# Fitting a nanobody to a viral deoxynucleoside kinase domain

How does one small protein satisfy a strand's backbone, which needs hydrogen bonds, and also cover a greasy helical surface with charges around it? That was the problem posed by this site on a deoxynucleoside kinase domain-containing protein from a viral metagenome. Nothing here was measured at the bench; structures and outcomes alike were computed.

The target sequence: MAPIISIEGNIGSGKSTFVSYLRSTLSDDYVFLEEPVDTWNTIRDESDNTILTKFYQDRKRYAFSFQMLAYISRLVLLLETVKKFPNKTIITERSVLTDRNVFAKMLSDDGEIEHIEHCIYLQWFDYFIKDIHITHVVYVKTDPVTCEGRIAKRNREGEDIPLDYLSRCGSYHDDWLCSEENSFAILNIDGNTDISDNPDALKEWSIALQEWACVGQTVFRKLEQKTNPPVPREG

The starting nanobody: QVQLQESGGGLVQAGGSLRLSCAVSGITFSKYWMYWYRQAPGKQRELVAIITRDGDAGYADSAKGRFTISRDNTKNTVYLQMDNLKPEDTAVYYCNAQNARGNYWGQGTQVTVSS

Modelled complex:
């Protein structure tokens, strides 16, 4: 089974810049998983407001609905991409694992997804995740203060993300990615690097990713078996 | 303080063998993936071998069949056994430790293979 590499990082970490660089430079042996924003934009209330708009306006009411939509739409797209391109390395900017272990978990811990809703989420997540083998993670690790500064410079339509939230999101990433229960390989990238001052950094990270994916193939197959052990046969 | 200290480099004739060691302190060694990289003068640094926390190994094509990576978690040490050495293996060899919390490098050890 071809490898699936998830590019991870905090909001404002430089993750999207790295993914854009990879899209423009990697061979067609790699395929990139698109974020299913178009799918999300089709889910609207009777006043034509998107589910994302509703979630931002009323997090408690729409957190569960949005997280289920985000998870299922990413899962479907990933499964279709694996089927269409069985021999290509898939690169995804975050994944269903990020949704479960960071964003849905934060909403649940905040009480914006209720316990029953979270149980429903996890039940279906655990059922479908058996078909997904994300065995490689690139972690663009960036300090929350650096993330905050980059978000401010980008001027993304007036959204201001508090440093407290960035610190918390970073901690959820660290706790998830450092867990000994994970079987995936990690490539740790110093996202604090200023790309405008270090134009070769993206090239160096890309080379590191490609070497790591190539050299680790035997290791990668063994990690696949630990993450999704063979189903026991009925005797 | 995190320290990665390579040793075991030197001058060797083509066809010979060397064993590199990298002693690690200041981290919980068993929680880190370990890597060997090398860099020849004027060339880009390249990955040679990977070993997981559990001891599973992977190799670059240039190293397969000649090099063996191993680790001893009780001695906090990773090793690279290099056999059938060639002049093109001449480089500074670096050990590297990574997990989600950190990415640490040694200062390197010179390996020179004469023809």
């Amino acid at each position: 089974m071809a490898p699936i590499i998830s590019i991870e990082g905090n909001i404002g970490s430089g993750k999207s810049t790295f993914v854009s660089y990879l899209r423009s430079t990697l061979s067609d042996d790699y395929v990139f998983l698109e974020e299913p924003v178009d799918t999300w934009n089709t889910i609207r209330d009777e006043s034509d407001n998107t589910i994302l708009t509703k979630f931002y306006q009323d997090r408690k009411r729409y957190a569960f609905s949005f997280q289920m939509l985000a998870y299922i739409s990413r899962l479907v797209l990933l499964l279709e991409t694996v089927k269409k391109f069985p021999n290509k390395t898939i690169i995804t900017e975050r994944s269903v694992l990020t949704d479960r272990n960071v964003f849905a978990k934060m909403l649940s811990d905040d009480g914006e997804i209720e316990h029953i809703e979270h149980c429903i989420y996890l039940q279906w997540f655990d059922y479908f995740i058996k078909d997904i083998h994300i065995t490689h993670v690139v972690y663009v690790k960036t300090d929350p203060v650096t993330c905050e500064g980059r978000i401010a410079k980008r001027n993304r339509e007036g959204e201001d993300i508090p440093l407290d939230y960035l610190s918390r999101c970073g901690s959820y990433h660290d706790d998830w990615l450092c867990s000994e229960e994970n079987s995936f390989a990690i490539l740790n990238i110093d996202g604090n690097t200023d790309i405008s001052d270090n134009p070769d950094a993206l090239k160096e990270w890309s080379i590191a990713l490609q070497e790591w994916a190539c050299v680790g193939q035997t290791v990668f197959r063994k990690l696949e078996q630990k993450t999704n052990p063979p189903v026991p046969r009925e005797g | 303080q995190v320290q990665l200290q390579e040793s075991g480099g030197g001058l060797v004739q083509a066809g010979g063998s060397l064993r590199l060691s990298c002693a690690v302190s200041g981290i919980t060694f068993s929680k880190y993936w370990m890597y060997w990289y090398r860099q020849a003068p004027g060339k880009q640094r390249e990955l040679v071998a990977i070993i997981t926390r559990d001891g599973d190994a992977g190799y670059a094509d240039s190293a397969k069949g000649r090099f063996t990576i191993s680790r001893d978690n009780t001695k906090n040490t990773v090793y690279l056994q290099m056999d059938n050495l060639k002049p093109e293996d001449t480089a500074v060899y670096y050990c590297n430790a990574q997990n989600a919390r950190g990415n640490y490098w040694g200062q390197g050890t010179q390996v020179t293979v004469s023809s």

Numbering runs sequentially along each chain, with no antibody scheme. Each mutant was made from the best design so far and compared with it.

## W33Y/A100K

Given W33Y/A100K, the binder was predicted to bind far worse. Its Trp33, in CDR1, had rested on the target's Ala185, Val219 and Leu223, and its Ala100, in CDR3, on target Tyr139, Leu177 and Cys178. The mutant could not be placed reliably. A long, charged lysine may not fit where a methyl group sat, but two things changed at once.

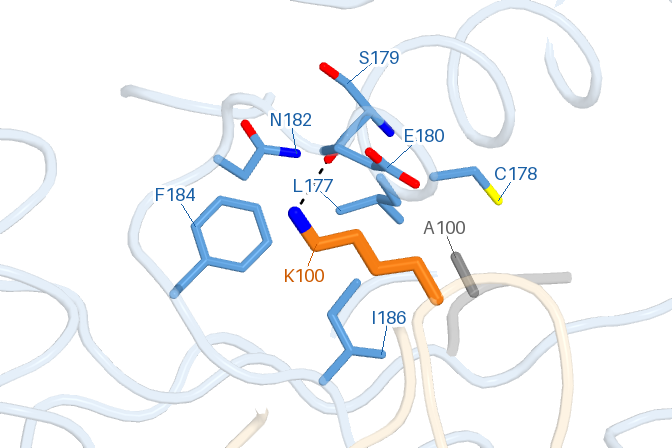
A100K, with the old side chain gray, the new one orange, and target residues including Leu177, Cys178 and Ile186 blue. Here and below, any dashes link polar atoms that lie close in one sampled model; the text follows the consensus of the predictions, so the two can differ.

## G102D

Next came G102D, and the result was predicted to bind about as tightly as the starting design. Glycine and aspartate at this CDR3 position both merely grazed target Asn188. Elsewhere, binder Glu46 came near the like charge of target Glu211. The swap was not kept.

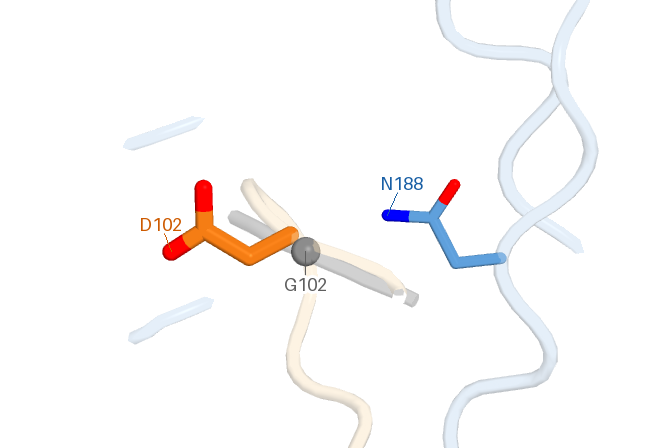
G102D beside target Asn188.

## W33Y

If I had to sum up the prediction for W33Y alone in a word, it would be worse. Tyrosine kept target Ala185 but let go of Val219 and Leu223. The binder's Tyr35 and Asp56 gained packing on target Trp212 and Val219, respectively, apparently too little to compensate.

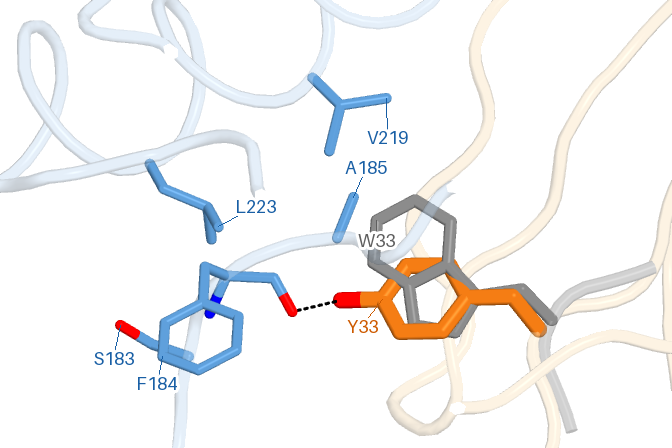
W33Y with target Ala185, Val219 and Leu223.

## I50V

My note on I50V was that it improved predicted binding. In CDR2, Ile50 had leaned on target Val215, while valine, one carbon smaller, only brushed Val215 and Val219. Binder Tyr35 traded its hydrogen bond to the backbone of target Ile186 for a hydrogen bond and packing with Trp212.

Binder Leu47 lost its backbone bond to target Glu211, and binder Thr52 left target Val219. Perhaps the smaller side chain let the surfaces settle more favorably overall. I50V was carried forward.

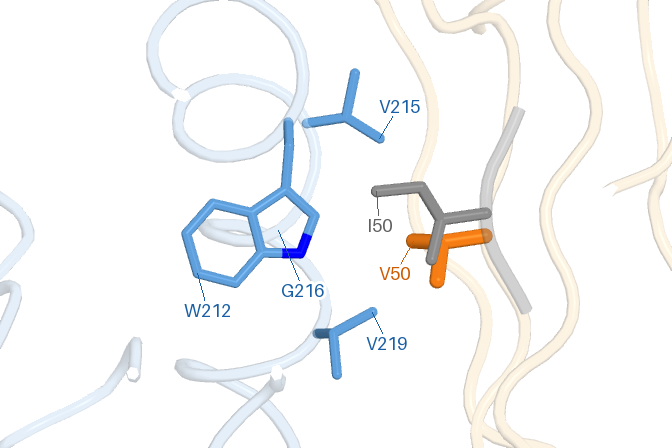
I50V facing target Trp212, Val215, Gly216 and Val219.

## W33Y/Q98N

Mutant W33Y/Q98N, set against the I50V design, gave a gain in predicted affinity. Binder residue 33 kept target Ala185 and Phe220 but lost Phe184 and Val219. In CDR3, Asn98 preserved glutamine's contact with target Leu187 and its bond to the Asn188 backbone, and added packing against Asn188. Binder Leu47 regained its bond to target Glu211.

It is tempting to credit the shorter amide, since W33Y had lost on its own. But that was before I50V, and Q98N was never tried alone. Both swaps were kept.

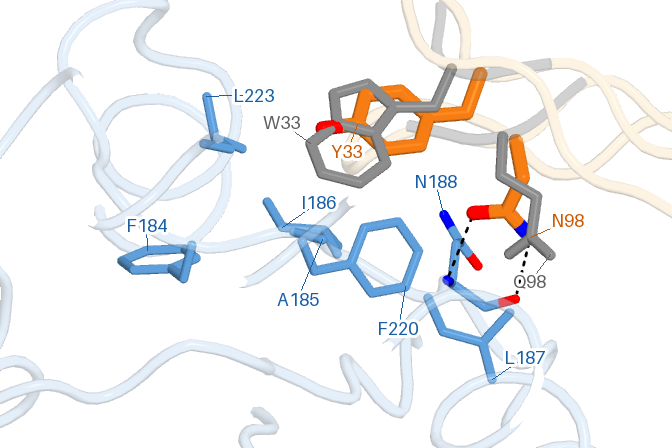
W33Y/Q98N with target Ala185, Leu187, Asn188 and Phe220.

## V50R

With V50R, the binder was expected to bind far worse. Its Val50 had lightly touched target Val215 and Gly216, and with arginine no dependable arrangement emerged. Presumably there was neither room nor a partner for a large charged group so near the helix.

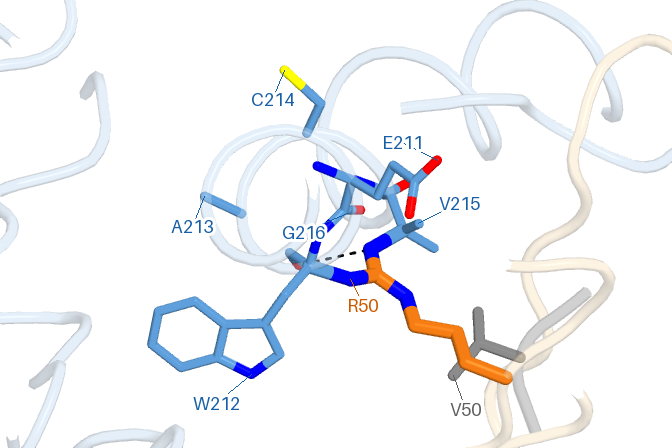
V50R beside the target stretch from Glu211 to Gly216.

## N98R

The swap here was N98R, and it gave a looser predicted binder than the best design so far. Binder Asn98 had held target Leu187 and Asn188. With arginine the nanobody sat differently, bonding through that residue's backbone to target Ser171 and pressing its positive charge against target Arg168. I would infer that the strand suited a compact, neutral amide better.

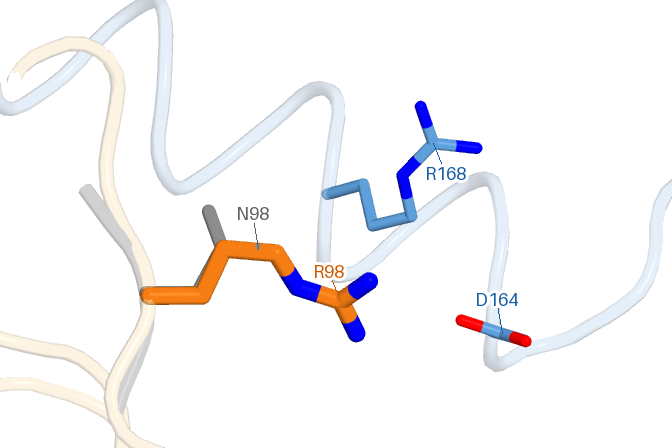
N98R, with the old binder laid onto the new pose, near target Asp164 and Arg168.

## G58F/R101N

For G58F/R101N, the prediction took two words: far worse. Gly58, in CDR2, had skimmed target Val215 and Val219, while Arg101, in CDR3, had made a salt bridge with target Asp175 and lain against Cys178. The mutant gave no trustworthy complex. Added bulk, lost charge or both could have been responsible.

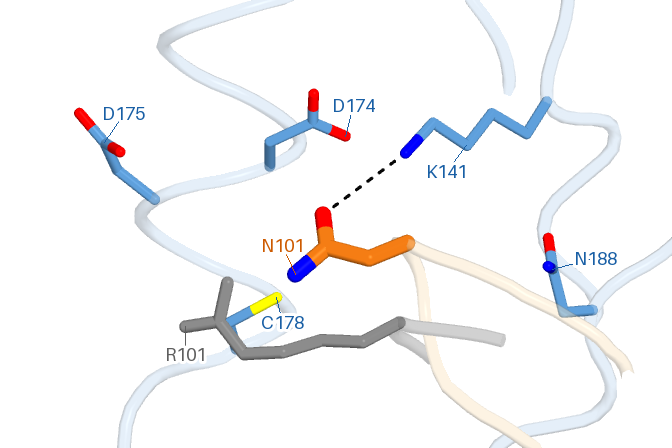
R101N among target Lys141, Asp175, Cys178 and Asn188.

## Y33F

The verdict on Y33F was better predicted binding. Phenylalanine held on to target Ala185 and Phe220 and also reached Leu223, so these nonpolar neighbors plausibly preferred a ring without a hydroxyl. Binder Lys31 now met target Glu180, and the backbones of binder Ala100 and Arg101 bonded to target Lys141. Phe33 joined Val50 and Asn98 in the best design so far.

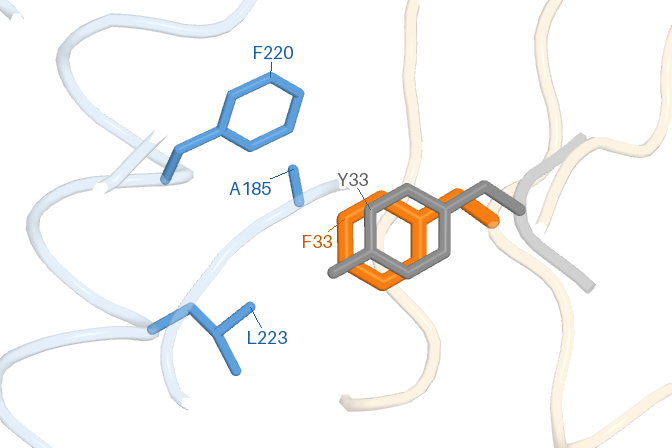
Y33F against target Ala185, Phe220 and Leu223.

## N98S/A100E

Mutant N98S/A100E showed a large loss in computed affinity. Binder Asn98 and Ala100 had both hydrogen-bonded to target Asn188, with the alanine tucked against target Tyr139, Leu177 and Cys178. Afterwards the nanobody's placement was uncertain. Serine may have been too short, or glutamate too big and charged; the pair could not tell us which.

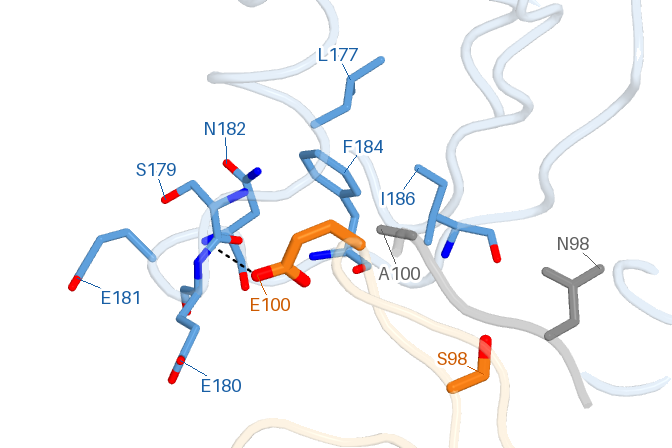
N98S/A100E with target residues including Leu177, Glu180 and Ile186.

## D56I

Given D56I, the binder was expected to hold the target far more weakly. Both side chains at this CDR2 position touched target Val219, but isoleucine could not replace aspartate's salt bridge to Lys226, a likely cause of the loss. Binder Phe33, Gln44 and Thr52 also came away from target Phe220, Ile207 and Val219, respectively.

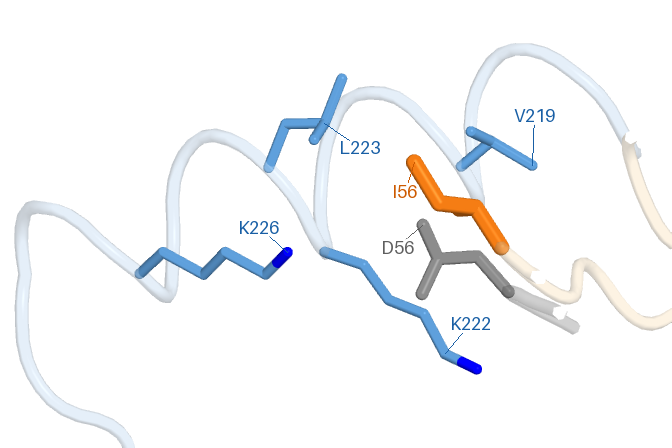
D56I near target Val219, Lys222, Leu223 and Lys226.

## Y35F

Then it was the turn of Y35F, modelled as a much looser binder than the best design so far. In CDR1, Tyr35 had both packed against and hydrogen-bonded to target Trp212. Phenylalanine kept the packing and added target Leu187, but lost the bond.

Binder Phe33 and Val50 gained nonpolar contacts too, yet Phe33 left target Phe220 and CDR3 lost its bonds to target Lys141. Extra packing seemed a poor exchange for that hydroxyl.

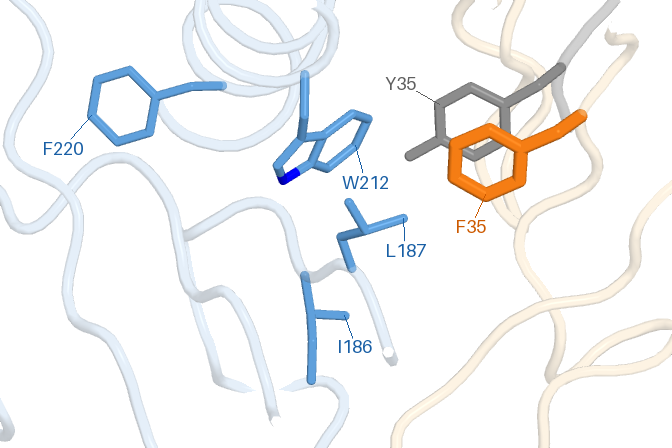
Y35F with target Ile186, Leu187, Trp212 and Phe220.

## Y35I

In brief, the prediction for Y35I was much worse. The short, branched isoleucine scarcely reached target Leu187 and Trp212 and could not supply tyrosine's hydrogen bond. Although binder Val50 picked up target Trp212, binder Lys31 lost target Glu180, and binder Phe33 lost target Ala185 and Phe220.

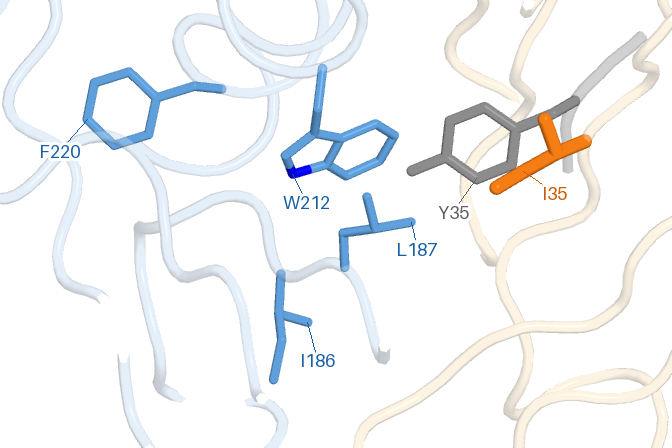
Y35I among target Ile186, Leu187, Trp212 and Phe220.

## Y35L

My note on Y35L was that it greatly weakened predicted binding. Leucine did lie against target Trp212, but without the hydrogen bond. Binder Phe33, Gln44 and Ala100 also lost their links to target Phe220, Ile207 and Lys141, respectively. Merely touching that tryptophan was apparently not enough.

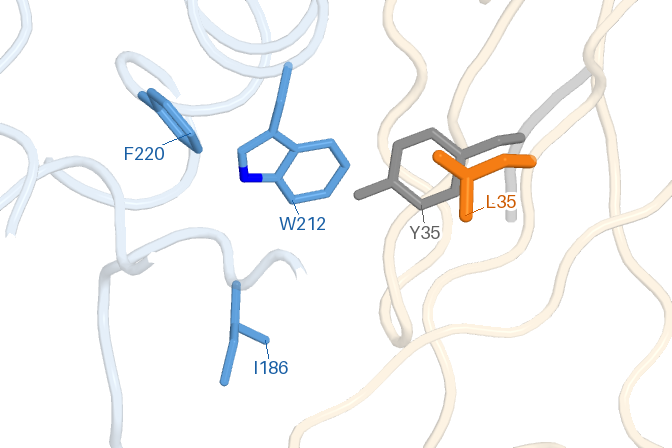
Y35L beside target Ile186, Trp212 and Phe220.

## F33W

Mutant F33W showed essentially no change in predicted affinity. Tryptophan kept target Ala185, Phe220 and Leu223 and added Val219, while binder Asp54 gained a salt bridge to target Lys226. In return, binder Asp56 left target Val219, and binder Ala100 lost target Tyr139 and Lys141. Gains and losses seemed to cancel, and Phe33 stayed.

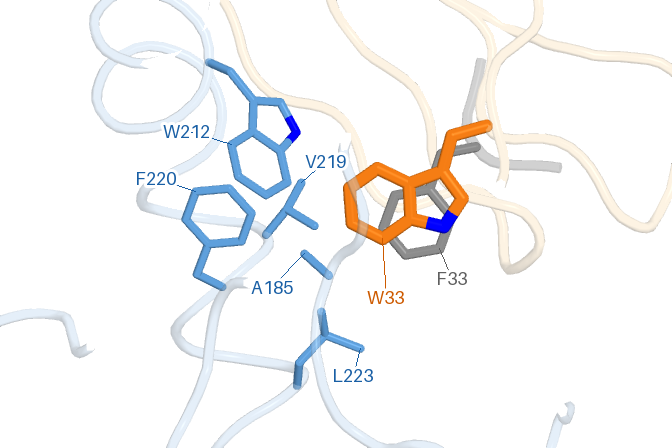
F33W against target Ala185, Val219, Phe220 and Leu223.

## D56E/N98Q

With D56E/N98Q, the binder was predicted to bind far worse. Its Asp56 had paired with target Lys226, and its Asn98 with the backbone of target Asn188. Each swap preserved the chemistry and added just one methylene, yet no convincing complex formed. Reach may have mattered, but neither swap was isolated, and earlier designs had docked with Gln98.

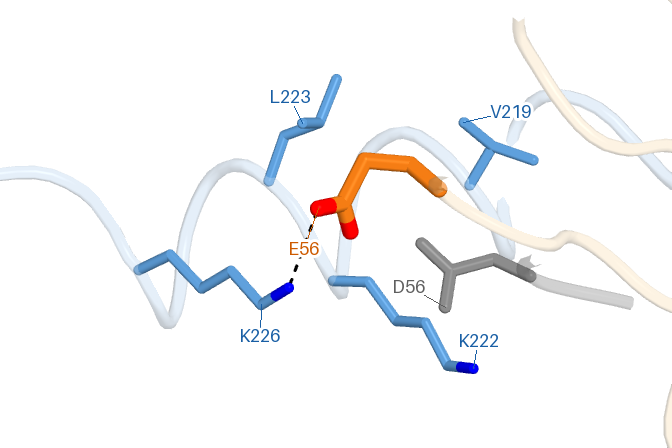
D56E near target Val219, Lys222, Leu223 and Lys226.

## W33F/I50V/Q98N, and what this target wants

The best design overall carried W33F/I50V/Q98N. It was predicted to bind far better than the start, with a confidently modelled interface.

Its sequence: QVQLQESGGGLVQAGGSLRLSCAVSGITFSKYFMYWYRQAPGKQRELVAVITRDGDAGYADSAKGRFTISRDNTKNTVYLQMDNLKPEDTAVYYCNANNARGNYWGQGTQVTVSS

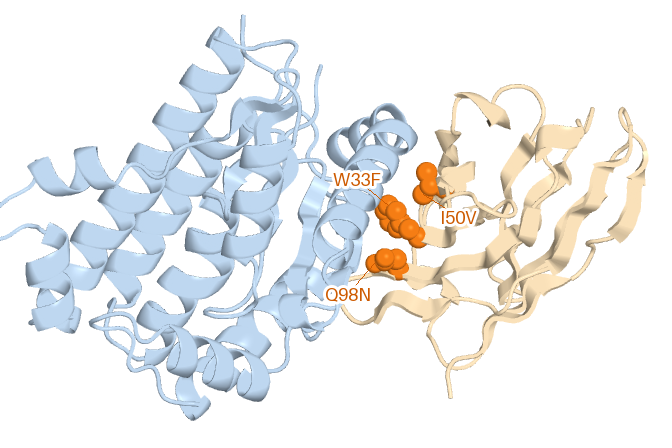
The whole final complex, with the target pale blue, the binder pale orange, and the side chains changed by W33F/I50V/Q98N as orange spheres.

So what did the predictions favor? Against the target's helical surface, they favored an aromatic ring without a hydroxyl at binder position 33, phenylalanine or tryptophan, covering target Phe220 and Leu223 along with nearby Ala185. At binder position 35 the hydroxyl appeared valuable, and tyrosine bonded to target Trp212 beat every nonpolar replacement tried. A small valine suited binder position 50, and aspartate at 56 answered target Lys226. Framework Gln44 and Leu47 added contacts but were never varied.

Along the target's strands, the predictions favored a CDR3 that hydrogen-bonded to target Asn188 and Lys141, with a short amide at binder position 98 and, judging only from paired swaps, a small alanine at 100. They argued against arginine at binder positions 50 and 98, and against giving up a well-placed hydrogen bond or salt bridge for a greasier side chain.